A protein surface that mixes exposed aromatic rings with charges of both signs poses a double problem: a partner must cover the rings while giving the nearby charges acceptable neighbours. The site considered here lies on the POTRA domain of the cell division protein DivIB from Bacillus cytotoxicus, and its partner is a helical minibinder of 92 residues. Nothing was measured; all structures and binding outcomes are computed predictions.

Target sequence: SNIKKISVFGNHYMTDEQVMEKSGITYKTSYFRVTARQAEENLKKQIEIKSVDVKKRFPNKIDIHIEEY

Starting binder: NKLKFKIFLIKEIIEYIKLIILKPKQIITATKQLPIDIKEYKKTKHHHHHHHHHKFKKAKKEVIDTINDIKENFTDIYHLLKMIIINLILLL

Computed backbone of the complex, before any changes:
Amino acid sequence: SNIKKISVFGNHYMTDEQVMEKSGITYKTSYFRVTARQAEENLKKQIEIKSVDVKKRFPNKIDIHIEEY
Amino acid sequence: NKLKFKIFLIKEIIEYIKLIILKPKQIITATKQLPIDIKEYKKTKHHHHHHHHHKFKKAKKEVIDTINDIKENFTDIYHLLKMIIINLILLL
Repeated sequence: SNIKKISVFGNHYMTDEQVMEKSGITYKTSYFRVTARQAEENLKKQIEIKSVDVKKRFPNKIDIHIEEY
Repeated sequence: NKLKFKIFLIKEIIEYIKLIILKPKQIITATKQLPIDIKEYKKTKHHHHHHHHHKFKKAKKEVIDTINDIKENFTDIYHLLKMIIINLILLL
């Protein structure tokens, strides 16, 4: 039920850890309690991020695709 | 211990049911938002001749995002139901 892997793609200036932190998703978050749209809204608040697409991969993985300015 | 394993399975079923109960509220919210997003999309589509291309693309994306919210919630319900069934089978 907890997230086992968070994969970040498209980040060149931000670290994977920075992107994860700003998304609000942690390894303590239950997979079914994650909403892709809320994570995207959290990330869009960052001035470095041009676009974001969060995908949930059952049963325990999250893919975060970003485009930086 | 067989009893401990059965208690664990039951506890998981209870947690999955709690999560399923939360999903309808999220679906209702997105379903109420969808006609609003469609109305804005149609409004910006009629004005595209005035070079409001960024507003049109944004409104289109909002429709798609709202549809994906609904889809995500139904997909989660499907997986939760599947996990409940698996745990029930293991209890037998």

In the starting model, binder Leu19, His79, Leu80, Lys82 and Met83 gather around the target's Phe32 and Phe58. Binder Glu15 pairs with target Arg33, binder Glu62 with target Arg37, and binder Glu72 and Asp76 with target Lys56. Like charges also meet: binder Lys61 lies near target Lys44, and binder Asp65 near target Glu40. Each trial mutates the reference, meaning the best binder so far, and is judged against it.

## Trial 1: D69E and L81I

The predicted effect of D69E with L81I is favorable for binding. In the binder's second helix, Asp69 only rests against target Arg37, whereas Glu69, one methylene longer, forms a salt bridge with it. Binder position 81 makes no lasting contact before or after. The added reach is the likelier cause, although the mutations arrive together. Both enter the reference.

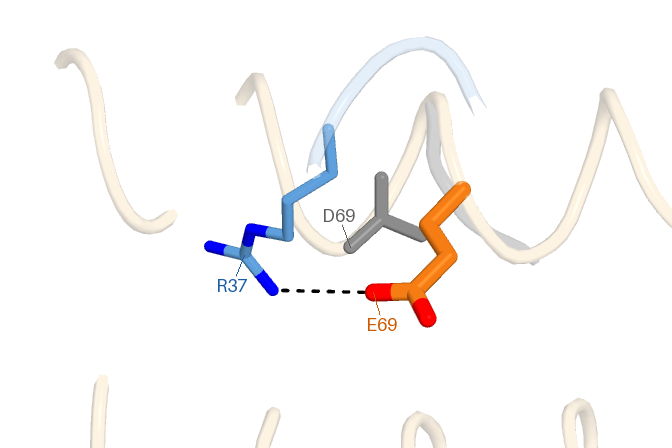
D69E beside target Arg37, with the old side chain in gray, the new one in orange and the target residue in blue. Throughout, dashed lines are the polar contacts of just the one model drawn; the text follows the consensus of the predictions, so the two can differ.

## Trial 2: Y16F and N87D

The computed consequence of Y16F with N87D is roughly preserved binding. In the binder's first helix, Phe16 lies against target Phe32 as Tyr16 does, suggesting that the hydroxyl is dispensable. Binder position 87 stays out of steady contact. The reference is unchanged.

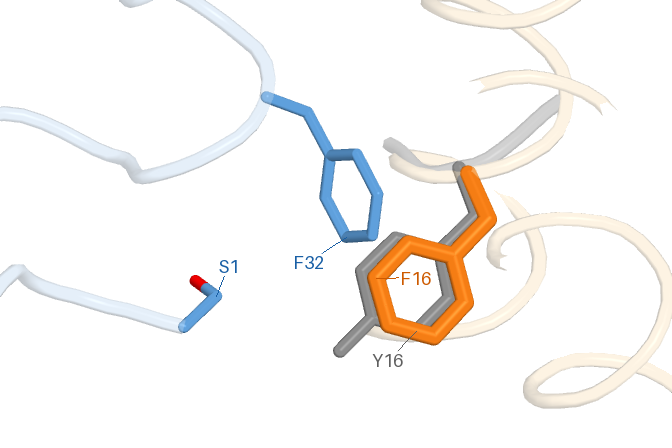
Y16F with target Ser1 and Phe32.

## Trial 3: D65L and E69D

D65L with E69D is predicted to weaken binding. Binder Leu65 removes a negative charge near target Glu40 but only grazes that residue and its neighbours Arg37 and Lys44. Binder Asp69 gives up the salt bridge to Arg37. Elsewhere, binder Lys23 loses its hydrogen bond to the target Phe32 backbone, and binder Glu72 its bridge to target Lys56. These losses may outweigh any relief of repulsion, and neither mutation is kept.

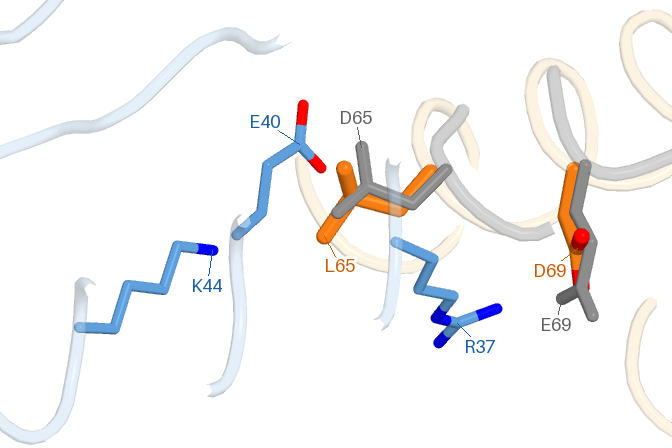
D65L and E69D with target Arg37, Glu40 and Lys44.

## Trial 4: D65E, T66Y and E72S

Against the reference, the variant carrying D65E, T66Y and E72S is expected to bind far more weakly. Binder Glu65 reaches target Lys44 but remains near the like charge of Glu40. Binder Tyr66 replaces a hydrogen bond to target Arg37 with packing, and binder Glu62 loses its bridge to that arginine. Binder Ser72 merely brushes target Lys56, where the glutamate offers packing and a salt bridge, besides a hydrogen bond to the target Ala36 backbone. The lost polar contacts probably share the blame, and the reference stands.

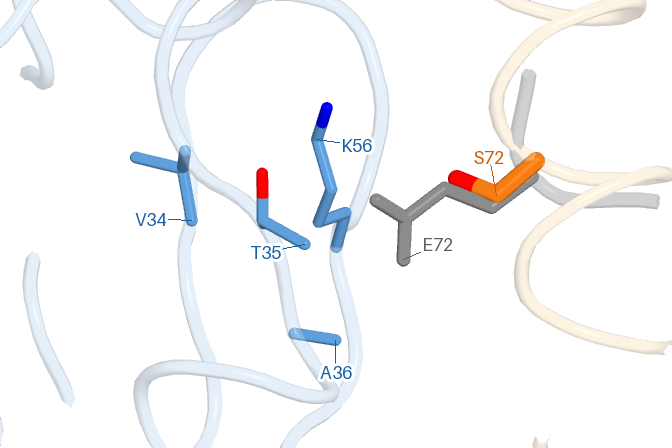
E72S with target Val34, Thr35, Ala36 and Lys56.

## Trial 5: K61R, I89K and L92A

After K61R, I89K and L92A, the modelled interface is plausibly as stable as before. Binder Arg61 gains a salt bridge to target Asp53 while staying near target Lys44, and binder positions 89 and 92 make no steady contact. Binder Asp65 now pairs with Lys44 and binder Tyr16 hydrogen-bonds to target Ser1, but binder Glu72 loses its bridge to target Lys56. Gains and losses may cancel. Nothing is carried forward.

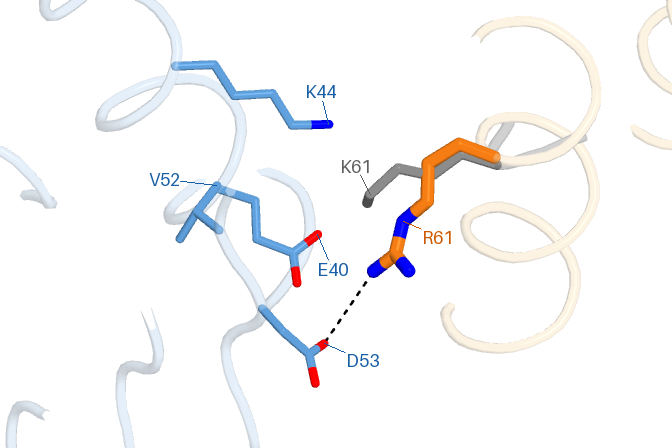
K61R with target Glu40, Lys44, Val52 and Asp53.

## Trial 6: Y16A and K82I

In the prediction, Y16A with K82I seems to hurt binding. Binder Ala16 lacks the ring that meets target Phe32. Binder position 82 has no steady contact in either the present reference or the variant, so lost aromatic packing is the more natural explanation. The pair is dropped.

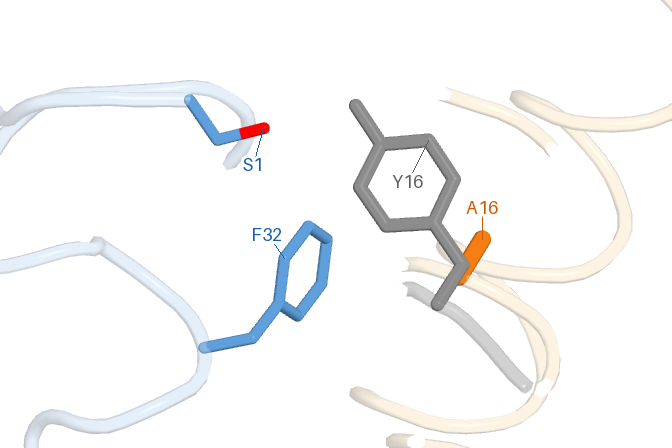
Y16A with target Ser1 and Phe32.

## Trial 7: E62W, D76V and H79A

The computed effect of E62W, D76V and H79A is strongly unfavorable for binding. In the reference, binder Glu62 and Asp76 pair with target Arg37 and Lys56 respectively, and binder His79 touches target Phe32 and Phe58. The variant cannot be placed reliably, so its contacts are unknown. Disturbing charge pairs and ring packing together plausibly removes too much support. The reference is retained.

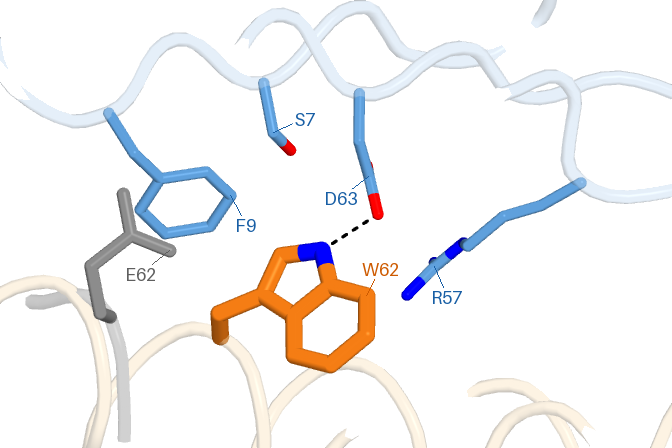
E62W, with the old binder superimposed on the new pose, and target Ser7, Phe9, Arg57 and Asp63.

## Trial 8: D37A and L80I

The predicted consequence of D37A with L80I is slightly strengthened binding. Binder Ile80 sits against target Phe32, as the leucine does, and binder position 37 has no stable contact in either form. The contacts do not explain this small gain. Both mutations join the reference.

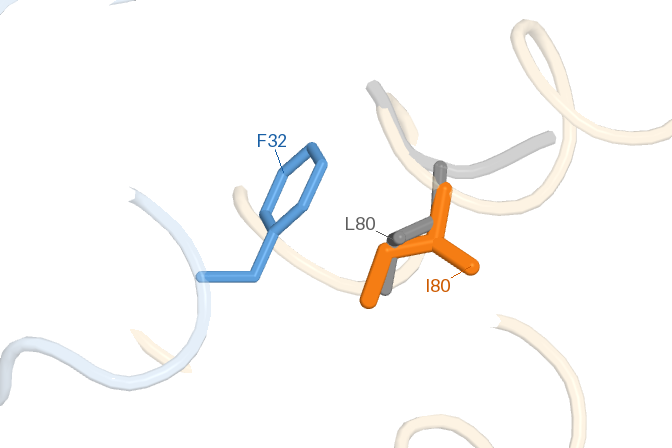
L80I with target Phe32.

## Trial 9: H52N and K61F

H52N with K61F weakens predicted binding. Binder position 52 lies in a loop and holds no target contact before or after. Binder Lys61 has no steady partner in this reference, and Phe61 finds none either. A ring left without a partner could be costly, but the contacts give no clear cause. Neither mutation is adopted.

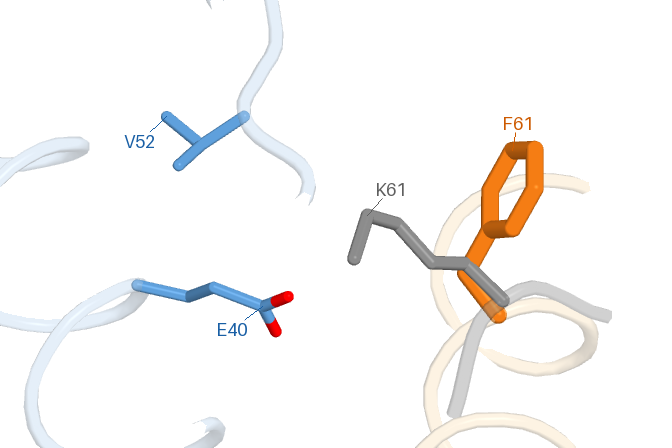
K61F with target Glu40 and Val52.

## Trial 10: D65Y, E72Q and D76Y

Compared with the reference, the D65Y, E72Q and D76Y variant is predicted to bind much more weakly. No trustworthy pose emerges. In the reference, binder Asp65 lies near target Glu40, binder Glu72 engages the target's Ala36 backbone and Lys56, and binder Asp76 touches target Phe32 while pairing with Lys56. Removing the acids around that lysine may be decisive, though the bulky tyrosines could also interfere. The variant is set aside.

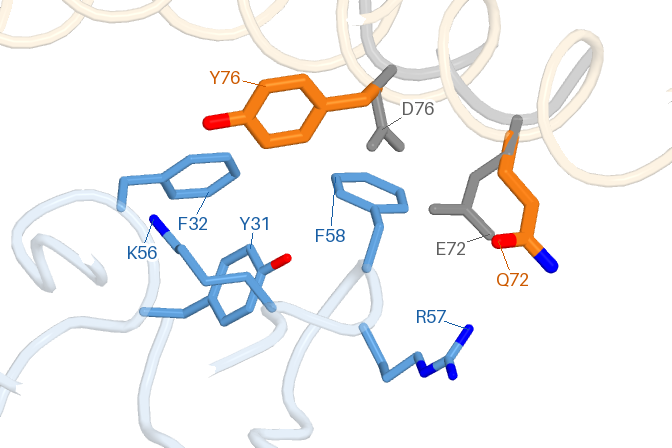
D76Y and E72Q, with the old binder superimposed on the new pose, and target Tyr31, Phe32, Lys56, Arg57 and Phe58.

## Trial 11: E15I and I67T

After E15I and I67T, the modelled interface is plausibly far less stable. Isoleucine cannot reproduce the salt bridge from binder Glu15 to target Arg33. Binder Ile67 makes no steady target contact, but a polar replacement might disturb the binder's own fold. The variant's placement is uncertain, and these causes cannot be separated. The reference remains.

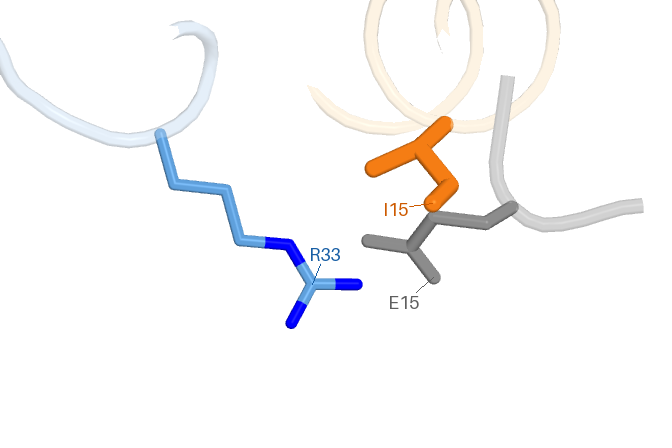
E15I with target Arg33.

## Trial 12: K61F, I64K and D65L

The combination of K61F, I64K and D65L seems to help binding in the computation. Binder Phe61 now lies against target Glu40, Lys44 and Val52. Binder Lys64, replacing an unengaged isoleucine, forms salt bridges with target Glu40 and Asp53 and a hydrogen bond to the Val52 backbone. Binder Leu65 exchanges repulsion for packing along target Arg37 and Glu40, although binder Glu62 now approaches the like charge of target Glu41.

K61F and D65L each appear earlier in poorer variants, with other companions. Their value may therefore depend on context, here a cluster spanning one helical turn. All three mutations enter the reference.

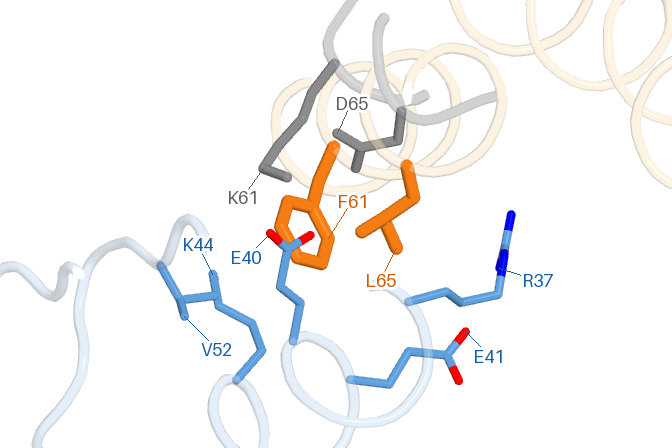
D65L and K61F with target Arg37, Glu40, Glu41, Lys44 and Val52.

## Trial 13: H47K and T66V

The expected effect of H47K with T66V is unfavorable for binding. Valine resembles threonine in shape but has no hydroxyl, so binder position 66 loses its hydrogen bond to target Arg37. Binder Phe61 also slips from target Lys44, while binder position 47 remains unengaged. New hydrogen bonds from binder Glu12 and Gln33, to target Ser1 and Arg37 respectively, apparently do not compensate. The reference is kept.

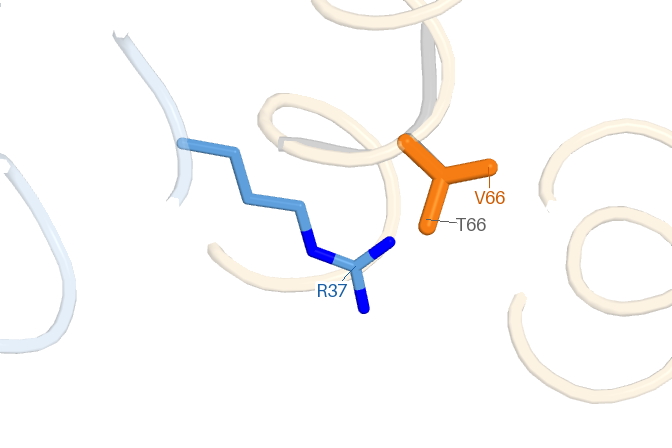
T66V with target Arg37.

## Trial 14: Y16H and H47K

The modelled consequence of Y16H with H47K is essentially preserved binding. Binder His16 keeps a ring against target Phe32, and binder Lys47 again finds no partner. H47K thus looks harmless, which points to T66V as the liability in the preceding trial. The reference does not change.

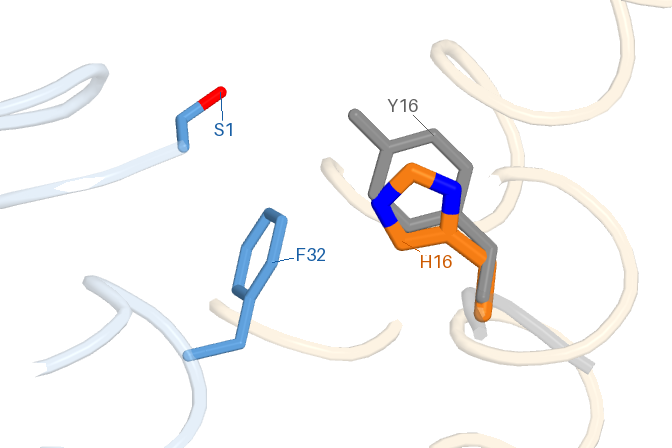
Y16H with target Ser1 and Phe32.

## Trial 15: I17L, K55E and T66V

Together, I17L, K55E and T66V are predicted to weaken binding. Binder positions 17 and 55 make no steady target contact, and binder Val66 scarcely reaches target Arg37. Binder Gln33 and Glu69 add contacts to that arginine without rescuing the variant. A repeated decline with different companions supports a role for the threonine hydroxyl. These mutations are discarded.

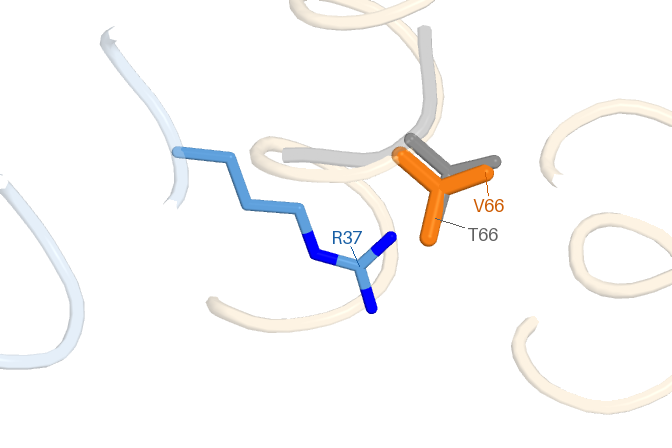
T66V beside target Arg37.

## What the predictions favor

The best design is the reference from trial 12, carrying D37A, K61F, I64K, D65L, D69E, L80I and L81I. Its interface is confidently modelled, and its predicted binding is far better than that of the starting binder.

Final binder: NKLKFKIFLIKEIIEYIKLIILKPKQIITATKQLPIAIKEYKKTKHHHHHHHHHKFKKAKFEVKLTINEIKENFTDIYHIIKMIIINLILLL

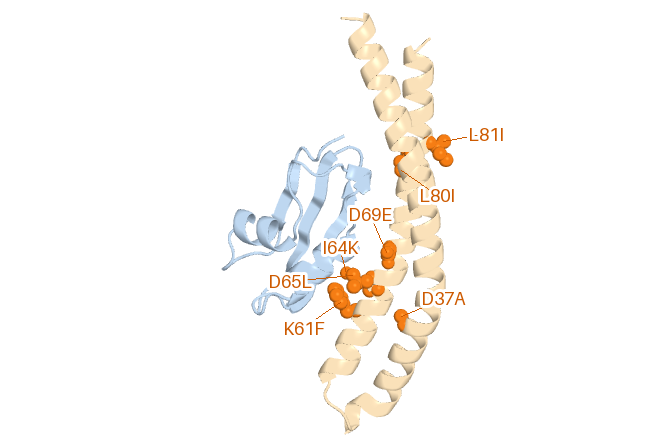
The final complex, with the target in pale blue, the binder in pale orange and the side chains that differ from the start as orange spheres.

Around target Phe32 and Phe58, the predictions favor a largely nonpolar cover from binder Leu19, His79, Ile80 and Met83, plus a ring at binder position 16, where tyrosine, phenylalanine and histidine serve about equally. The target's basic residues call for polar partners on the binder: Glu15 for Arg33, Glu72 and Asp76 for Lys56, and Glu62, the Thr66 hydroxyl and the longer acid Glu69 for Arg37. Near target Glu40, Val52 and Asp53, the favored arrangement is binder Phe61, Lys64 and Leu65 taken together.

The predictions disfavor removing the ring at binder position 16 or the hydroxyl at 66, shortening the acid at 69, and installing Phe61 without its supporting neighbours. The largest predicted losses all involve replacing acids that face the target's Arg33, Arg37 or Lys56, although always alongside other mutations.